A loop isoleucine, enclosed by side chains from both chains of an antibody Fv, marked the binding site on the target, a histidine phosphatase family protein from Paenibacillaceae. Every structure here was predicted, and every binding outcome was inferred from those models rather than measured.

Target sequence: MTIFYLVRHGEPDWGLKEERNLKGAMRDYVPLTAQGVIQAEQVLDTNSDLVNCEVIISSPYTRSLQTAAIINRGLGKPLQVEFDLHEWTPDNWQAATVNEIEELWRDYMEHGGCYPSGEIKLWESRENLLNRTSQVLKKYVNHSKVMVVCHGMVIATLMQLISEDVQLCGVYEYALNP

Starting antibody: VH: QVQLQESGPGLVAPSQSLSITCTVSGFSVEYYAFNWVRQPPGKGLEWLGMILFLEVTYYNSALKSRLSISKDNSKSQVFLKMNSLHTDDTARYYCARQDEMTLKYWGQGTTLTVSS VL: DIVLTQSPASLSASVGETVTITCRASGNASKYLAWYQQKQGKSPQLLVYYTDRLFDGVPSRFSGSGSGTQYSLKINSLQPEDFGSYYCQHGTTNSWTFGGGTKLEIK

Computed backbone of the complex, before any changes:
Amino acid sequence: MTIFYLVRHGEPDWGLKEERNLKGAMRDYVPLTAQGVIQAEQVLDTNSDLVNCEVIISSPYTRSLQTAAIINRGLGKPLQVEFDLHEWTPDNWQAATVNEIEELWRDYMEHGGCYPSGEIKLWESRENLLNRTSQVLKKYVNHSKVMVVCHGMVIATLMQLISEDVQLCGVYEYALNP
Amino acid sequence: QVQLQESGPGLVAPSQSLSITCTVSGFSVEYYAFNWVRQPPGKGLEWLGMILFLEVTYYNSALKSRLSISKDNSKSQVFLKMNSLHTDDTARYYCARQDEMTLKYWGQGTTLTVSS
Amino acid sequence: DIVLTQSPASLSASVGETVTITCRASGNASKYLAWYQQKQGKSPQLLVYYTDRLFDGVPSRFSGSGSGTQYSLKINSLQPEDFGSYYCQHGTTNSWTFGGGTKLEIK
């Protein structure tokens, strides 16, 4: 049995995104805020079991990698980047405006993340999110403890939590049998 | 449309084993967690256990030595097995699909009677 | 494991009245508290989840509230179809429990 410690990234600098009018994938390059850095620095103080993780895997997004790097500063564990740990995508990185993204998120929630029969939506389906993230986790089932730094929708969907309840730098245990 | 349908033996003798099947339609069983809940005649709801979408299982601690939950994604089925039946196990057995720590979709249930 | 205590165990009220059913948890339920209605001979049906979110299709006369260890379901302006049993439920990632139930009878 492998225990995955799912860690949500610290507070991202969404103010920079707004100031620079960042679009597409550039929105995922913003760093953590100063508070986000503090959150990441405090993770081990409130989650001492993380010191026993054999490896850290992270989403490719800056907010996730920065969080992982800060936590690992005291641990010195192998750190792997896993592309398929990226956040739920509302728009396949195509939407131009915040309003379009909000509409796509509402439509996802109204449909329970499932495409209507015979349709394909722009937003990433619940099935695709679960498939790509769980395939990443399955690569690490030869370990006993793995730290996974990722995102709110990824954690909430894997663990069937309310997405708004997933805390910044919160730590959630997910067990998987080989 | 999301549908769950339980089927089981109806009547079994004490000390025997139970197998109940939940057949699912309208969605892929692979990407959801399922719970088993029972209700003895005239009594409340009792959680038995769950199977998460990657097949990790959790059980009611008082019953876990007798319970096994499994699923077959290719058949769209979830299974409950209970060993060493007692007359106290007489109840209506429900399967339900979990989402957001609640049970949004329920089967109609199947009645099990444990009697000589 | 958290234990849920519902009160009252039974309740009689007239059509048009407002009633409140309570659910007390033995430990912090962290707002993961749901309410189900069960009519005689039928499966339970979800009414409210995450304390105060109304499930799709549930009439707005139902509402939930609470935090920590104390939660309630309120039914405004009771209708004849509201009689039956009500159950609260709490779940975590590895353990679930139901309250003992409340039977609502309409005069």

Numbering runs sequentially along each chain. Antibody residues are labelled heavy or light, and unlabelled residues belong to the target. Each round began from the best design so far and was compared with it.

## Round 1: heavy Y32G/D99G

Glycines replaced heavy Tyr32, which lay against Arg126, and heavy Asp99, which grazed Gln160. The variant ranked far lower and was dropped. It could not be placed reliably on the target, perhaps because the glycines removed a contact and loosened CDR-H1 and CDR-H3.

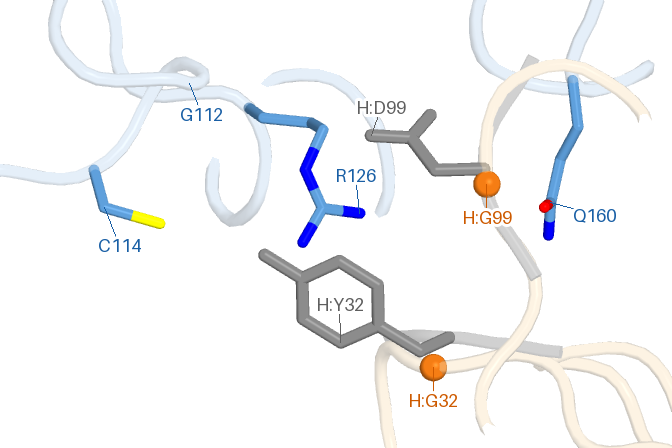
Heavy Y32G/D99G near Arg126 and Gln160, with old side chains in gray, new ones in orange and target residues in blue. Only one of the repeated predictions is pictured each time, with dashes for its possible hydrogen bonds; only those that persist from model to model count as bonds in the text.

## Round 2: heavy Y31F/V56S

Heavy Tyr31 covered helical Glu127, Leu130 and Asn131 while its backbone hydrogen-bonded to Arg126, and heavy Val56 rested on Leu176. Y31F/V56S was predicted to bind more tightly and was carried forward. Heavy Phe31 kept the tyrosine's contacts, suggesting that the hydroxyl was dispensable. Heavy Ser56 only brushed the target, and heavy Gln98 lost its hydrogen bond to Gln160, so the contacts did not explain the gain.

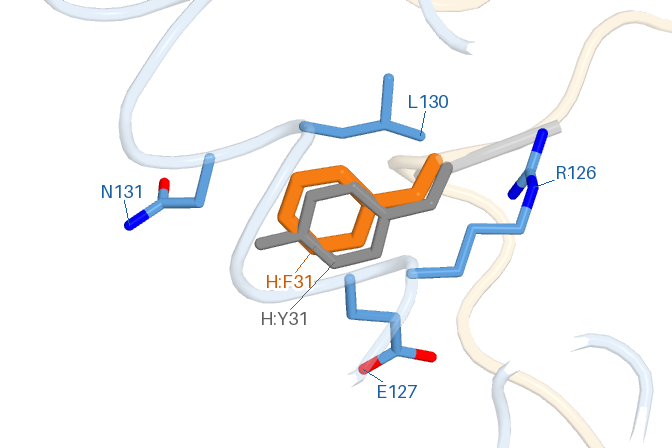
Heavy Y31F beside Arg126, Glu127, Leu130 and Asn131.

## Round 3: heavy S56M, light Y32I

Heavy S56M altered a serine skimming Ala175 to Asn177. Light Y32I replaced a ring that contacted Leu161, Ile162 and Asp165 and hydrogen-bonded to Asp165 and the Ile162 backbone. Predicted binding was weaker, and neither change was kept. Heavy Met56 settled against Ala175 and Leu176, but light Ile32 scarcely reached the target. Losing the ring and its hydroxyl probably outweighed the added packing.

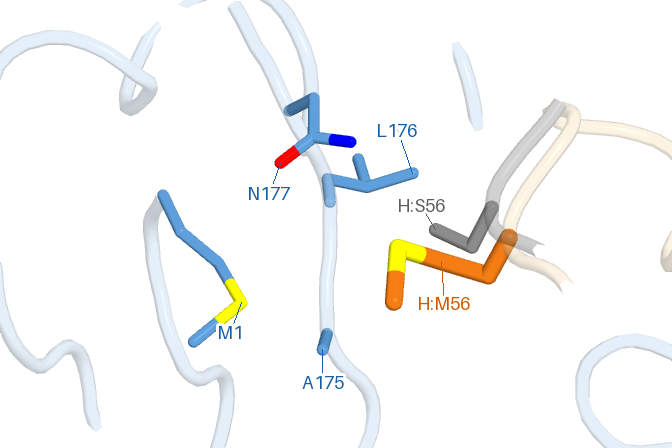
Heavy S56M beside Ala175, Leu176 and Asn177.

## Round 4: heavy L52Q/F53L

In CDR-H2, heavy Leu52 had no consistent partner, whereas heavy Phe53 pressed against Leu130, Ser134 and Leu158. L52Q/F53L came out ahead in the prediction and was adopted. Heavy Gln52 hydrogen-bonded to Gln160, and heavy Leu53 contacted Leu130, Leu158 and Gln160. The pair plausibly gained a polar contact while keeping the target's leucines covered.

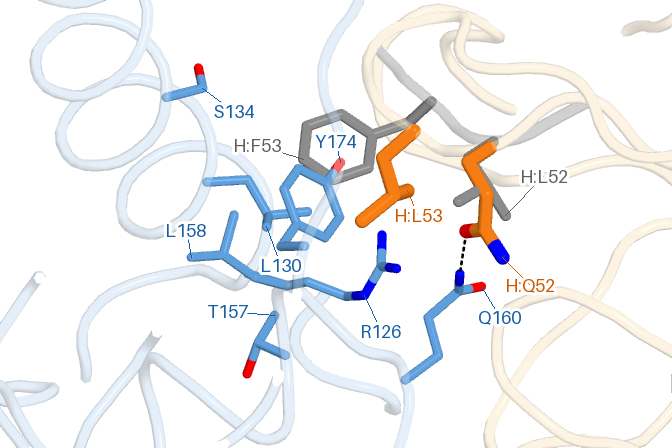
Heavy L52Q/F53L near Leu130, Ser134, Leu158 and Gln160.

## Round 5: heavy Y32S/S56E

Heavy Tyr32 flanked Arg126, and heavy Ser56 now hydrogen-bonded to the Ala175 backbone. Y32S/S56E was expected to reduce affinity and was set aside. Heavy Glu56 formed hydrogen bonds with Asn177, but heavy Ser32 hardly reached Arg126, which now lay near heavy Arg97. Lost packing and repulsion between the arginines may both have contributed.

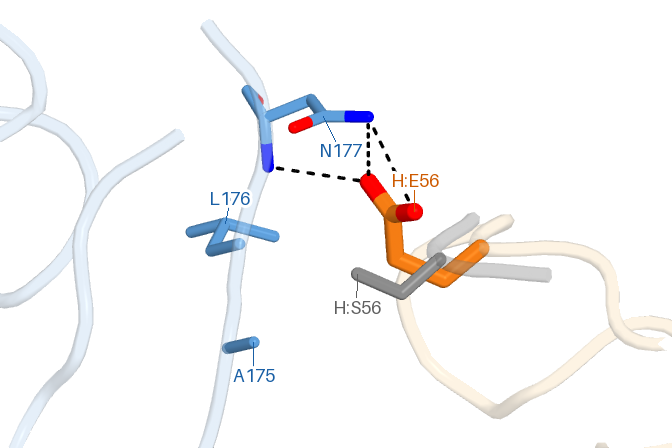
Heavy S56E beside Ala175, Leu176 and Asn177.

## Round 6: heavy E100Q/M101R

In CDR-H3, heavy Glu100 leaned on Ile162, and heavy Met101 shared a backbone hydrogen bond with Gln160. E100Q/M101R ranked higher and became the best design so far. Heavy Gln100 stayed on Ile162, while heavy Arg101 ran along Gln160 and Leu161 and hydrogen-bonded to the Met159 backbone. Heavy Gln98 regained its bond to Gln160, although heavy Ser56 lost its own to Ala175. A less negative CDR-H3 may also have suited a site bearing Glu164 and Asp165.

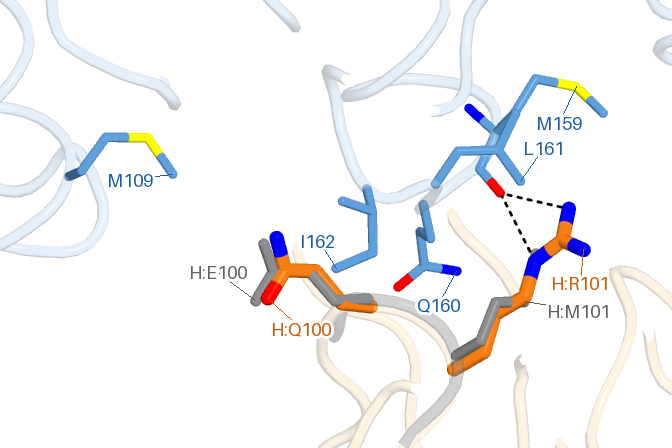
Heavy E100Q/M101R along Met159, Gln160, Leu161 and Ile162.

## Round 7: heavy Y32D/D99E

Aspartate replaced the heavy Tyr32 ring beside Arg126, and glutamate replaced heavy Asp99 at the fringe of Gln160. Predicted binding was essentially unchanged, and the pair was not retained. Heavy Asp32 formed a salt bridge with Arg126, but heavy Arg97 also lay near that arginine, and heavy Gln98 lost its packing against Gln160. These effects may have cancelled.

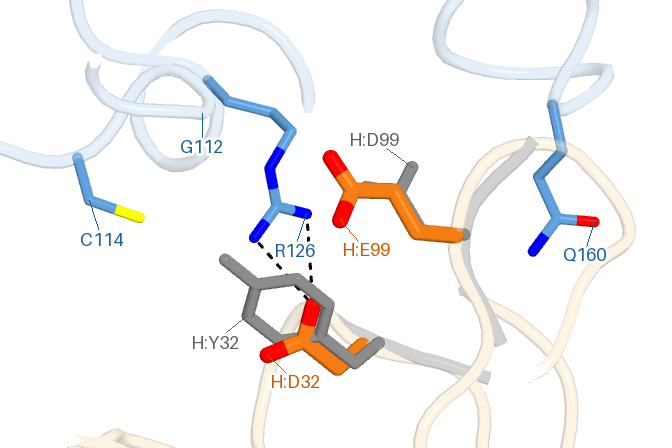
Heavy Y32D/D99E near Gly112, Arg126 and Gln160.

## Round 8: heavy Y58F/Q100Y

Heavy Tyr58 made marginal contact with Ala175, and heavy Gln100 sat against Ile162. Y58F/Q100Y ranked about level with the best design so far, which stayed in place. Both new rings kept the old partners, while heavy Gln98 lost its packing against Gln160. Extra bulk beside Ile162 appeared to be tolerated without benefit.

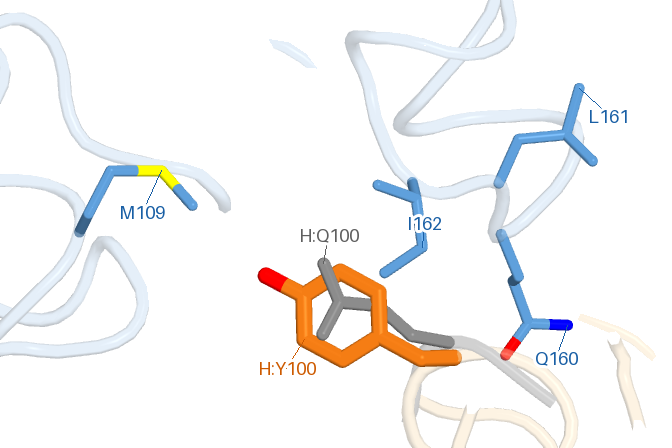
Heavy Q100Y near Gln160, Leu161 and Ile162.

## Round 9: heavy Y32H/L53A

Histidine replaced heavy Tyr32 at Arg126, and alanine replaced heavy Leu53 among Leu130, Leu158 and Gln160. The variant was predicted to bind more weakly and was discarded. Heavy His32 hydrogen-bonded to Arg126, but heavy Ala53 merely grazed Leu130, and the bond from heavy Gln98 to Gln160 disappeared. Uncovering the leucine patch was a likely cost.

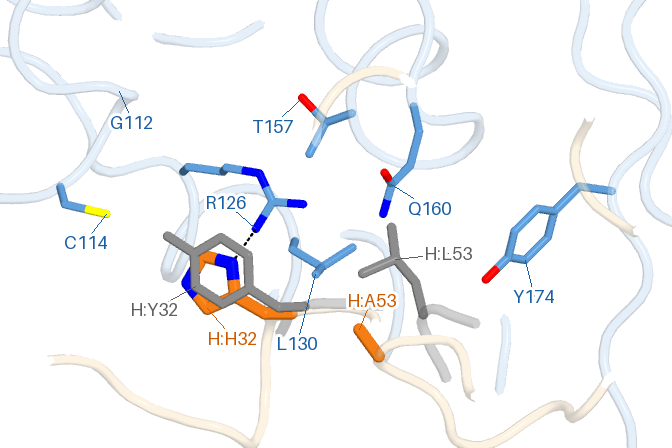
Heavy Y32H/L53A near Arg126, Leu130 and Gln160.

## Round 10: heavy F31K, light Y32I

Heavy F31K replaced the ring covering Glu127, Leu130 and Asn131, and light Y32I the tyrosine bonded to Ile162 and Asp165. The pair came out far behind in the prediction and was rejected. No reliable binding arrangement emerged, possibly because aromatic support was withdrawn from both sides of the site at once.

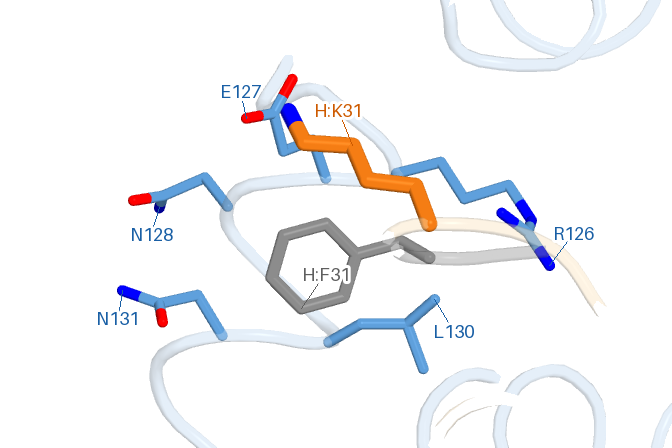
Heavy F31K, overlaid on the earlier design's pose, beside Glu127, Leu130 and Asn131.

## Round 11: heavy Y32R/R101K

Arginine replaced heavy Tyr32 next to Arg126, and lysine replaced heavy Arg101, which spanned Met159 to Leu161. Predicted binding was much weaker, so both changes were abandoned. Heavy Arg32 placed a positive charge near Arg126, probably repelling it. Heavy Lys101 retained only the contact with Gln160.

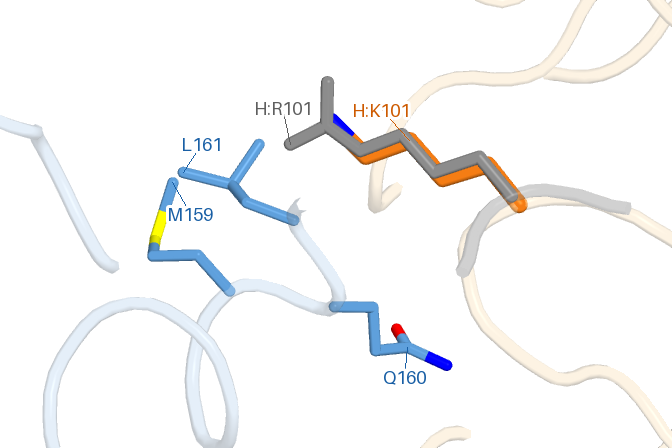
Heavy R101K beside Met159, Gln160 and Leu161.

## Round 12: heavy L53V/L54R

Heavy Leu53 contacted Leu130, Leu158 and Gln160, and heavy Leu54 lay on Ser134, Tyr174 and Leu176. L53V/L54R was expected to reduce affinity greatly and went no further. Heavy Val53 lost both leucines. Heavy Arg54 hydrogen-bonded to Ser134 and the Leu130 backbone but left Tyr174. Polar bonds apparently could not replace hydrophobic coverage here.

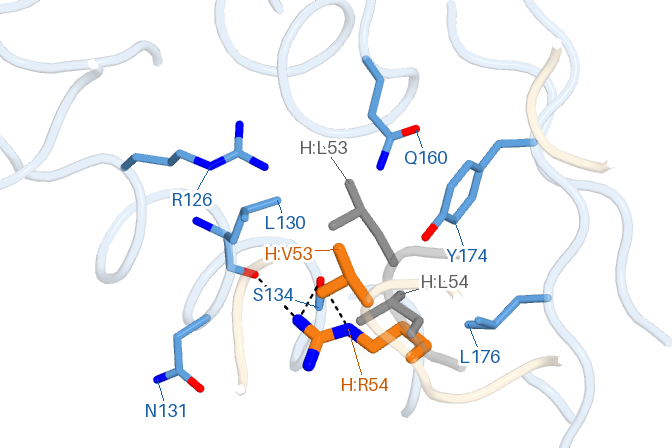
Heavy L53V/L54R near Leu130, Ser134, Tyr174 and Leu176.

## Round 13: heavy Y32W/R101K

Heavy Y32W enlarged the ring against Arg126, while heavy R101K again altered the arginine along Met159 to Leu161. The variant ranked about the same and was not adopted. Heavy Trp32 lay against Arg126, and heavy Lys101 kept the Met159 backbone bond. Only heavy position 32 differed from round 11, implicating the arginine there in that large predicted loss.

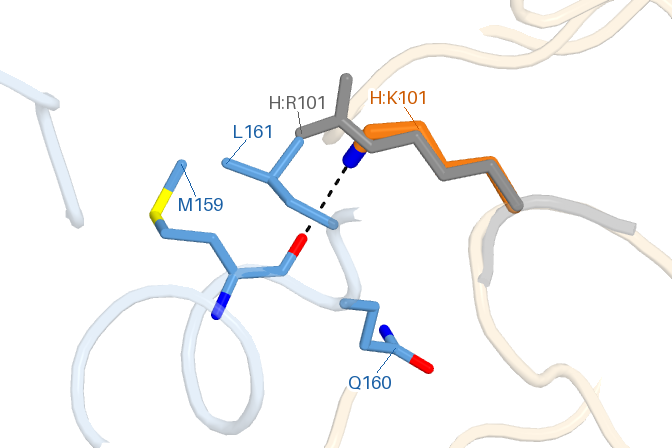
Heavy R101K with Met159, Gln160 and Leu161.

## Round 14: heavy Q100E/R101K

Heavy Gln100, on Ile162, reverted to glutamate, and heavy Arg101, bonded to Met159, became lysine. This combination ranked lower and was dropped. Both of those contacts survived, but heavy Gln98 lost its Gln160 bond and light Thr93 left Met159. Because lysine was tolerated in round 13, the restored negative charge was a plausible, though unisolated, cause.

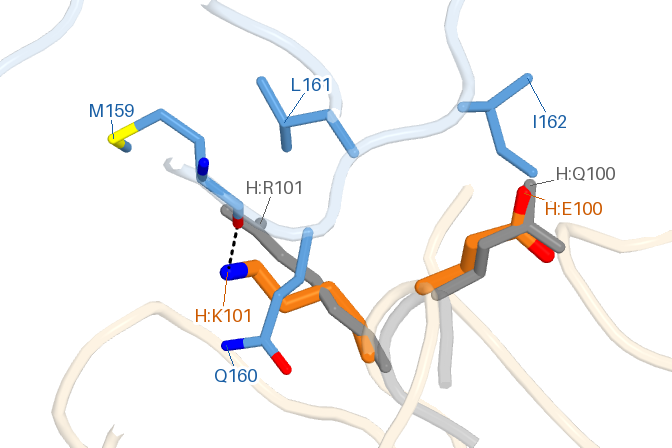
Heavy Q100E/R101K along Met159, Gln160, Leu161 and Ile162.

## Round 15: heavy F31M/L53P

Methionine replaced heavy Phe31 on Glu127, Leu130 and Asn131, and proline replaced heavy Leu53 on the leucine patch. The design came out behind in the prediction and was not kept. Heavy Met31 preserved the ring's contacts, but heavy Pro53 reached only Leu130, and heavy Leu54 lost Tyr174. Reduced CDR-H2 packing seemed the likelier explanation.

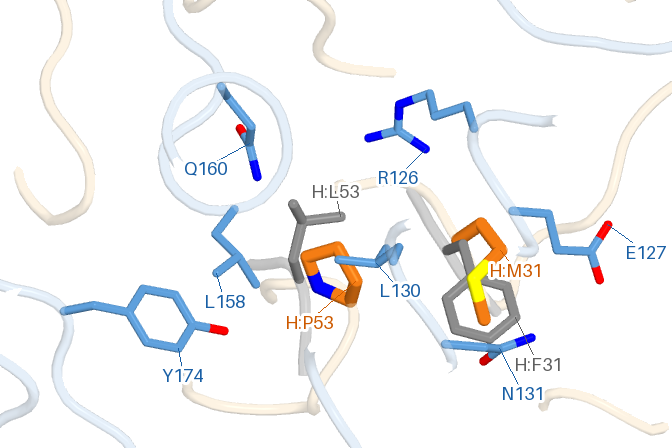
Heavy F31M/L53P near Glu127, Leu130, Leu158 and Tyr174.

## Round 16: heavy D99S, light R53E

Heavy D99S changed a residue just touching Gln160, and light R53E reversed the charge of an arginine paired with Glu164. The variant was predicted to bind more weakly and was set aside. Heavy Ser99 remained peripheral, while light Glu53 had no stable partner, pointing to the lost salt bridge as the probable cause.

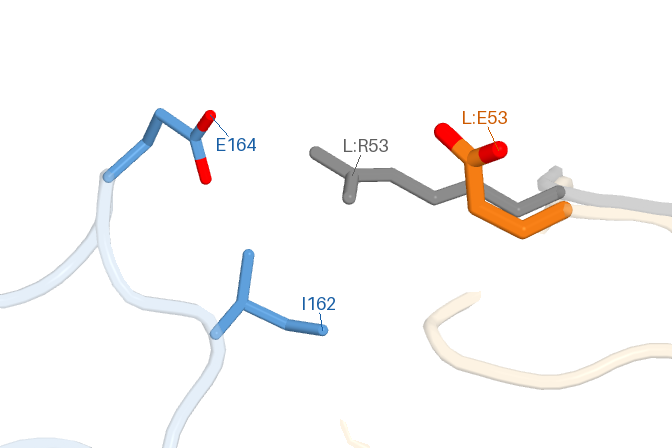
Light R53E near Ile162 and Glu164.

## Round 17: heavy Y58R, light Y32F

Heavy Y58R replaced a ring at the edge of Ala175, and light Y32F removed the hydroxyl bonded to Asp165 and the Ile162 backbone. The pair ranked far lower and was rejected. The models gave no dependable complex. Loss of those hydrogen bonds was a plausible reason, but the new arginine could not be excluded.

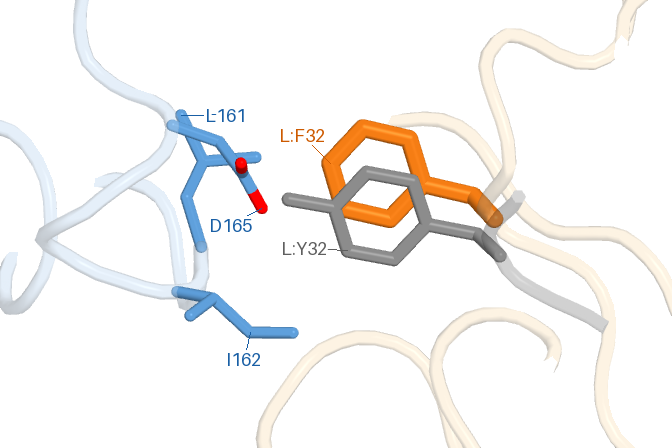
Light Y32F beside Leu161, Ile162 and Asp165.

## The resulting design

The best design overall came from round 6 and carried heavy Y31F/L52Q/F53L/V56S/E100Q/M101R. It was predicted to bind far more tightly than the starting antibody, through a confidently modelled interface.

Final antibody: VH: QVQLQESGPGLVAPSQSLSITCTVSGFSVEFYAFNWVRQPPGKGLEWLGMIQLLESTYYNSALKSRLSISKDNSKSQVFLKMNSLHTDDTARYYCARQDQRTLKYWGQGTTLTVSS VL: DIVLTQSPASLSASVGETVTITCRASGNASKYLAWYQQKQGKSPQLLVYYTDRLFDGVPSRFSGSGSGTQYSLKINSLQPEDFGSYYCQHGTTNSWTFGGGTKLEIK

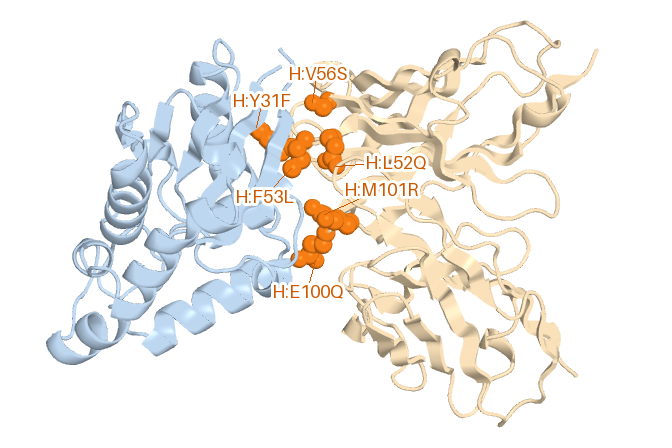
The whole final complex, with the target in pale blue, the antibody in pale orange and side chains that differ from the start as orange spheres.

## What the predictions favored

Because changes came in pairs, most single-residue preferences remain inferences. The predictions favored hydrophobic coverage of Leu130, Leu158, Tyr174 and Leu176, supplied by phenylalanine at heavy 31 and leucines at heavy 53 and 54. Along Met159 to Ile162, they favored hydrogen-bonding glutamines at heavy 52 and 98, a neutral residue at heavy 100 and a long basic side chain, preferably arginine, at heavy 101. At the acidic edge, light Tyr32 and Tyr50 bonded to Asp165, and light Arg53 paired with Glu164.

Beside Arg126, heavy 32 accommodated tyrosine, tryptophan or aspartate in the combinations tried. The predictions argued against arginine or a very small residue there, and against shortening heavy Leu53, charging heavy 54, replacing light Tyr32 or reversing the charge at light 53. New hydrogen bonds generally did not make up for lost packing in these models.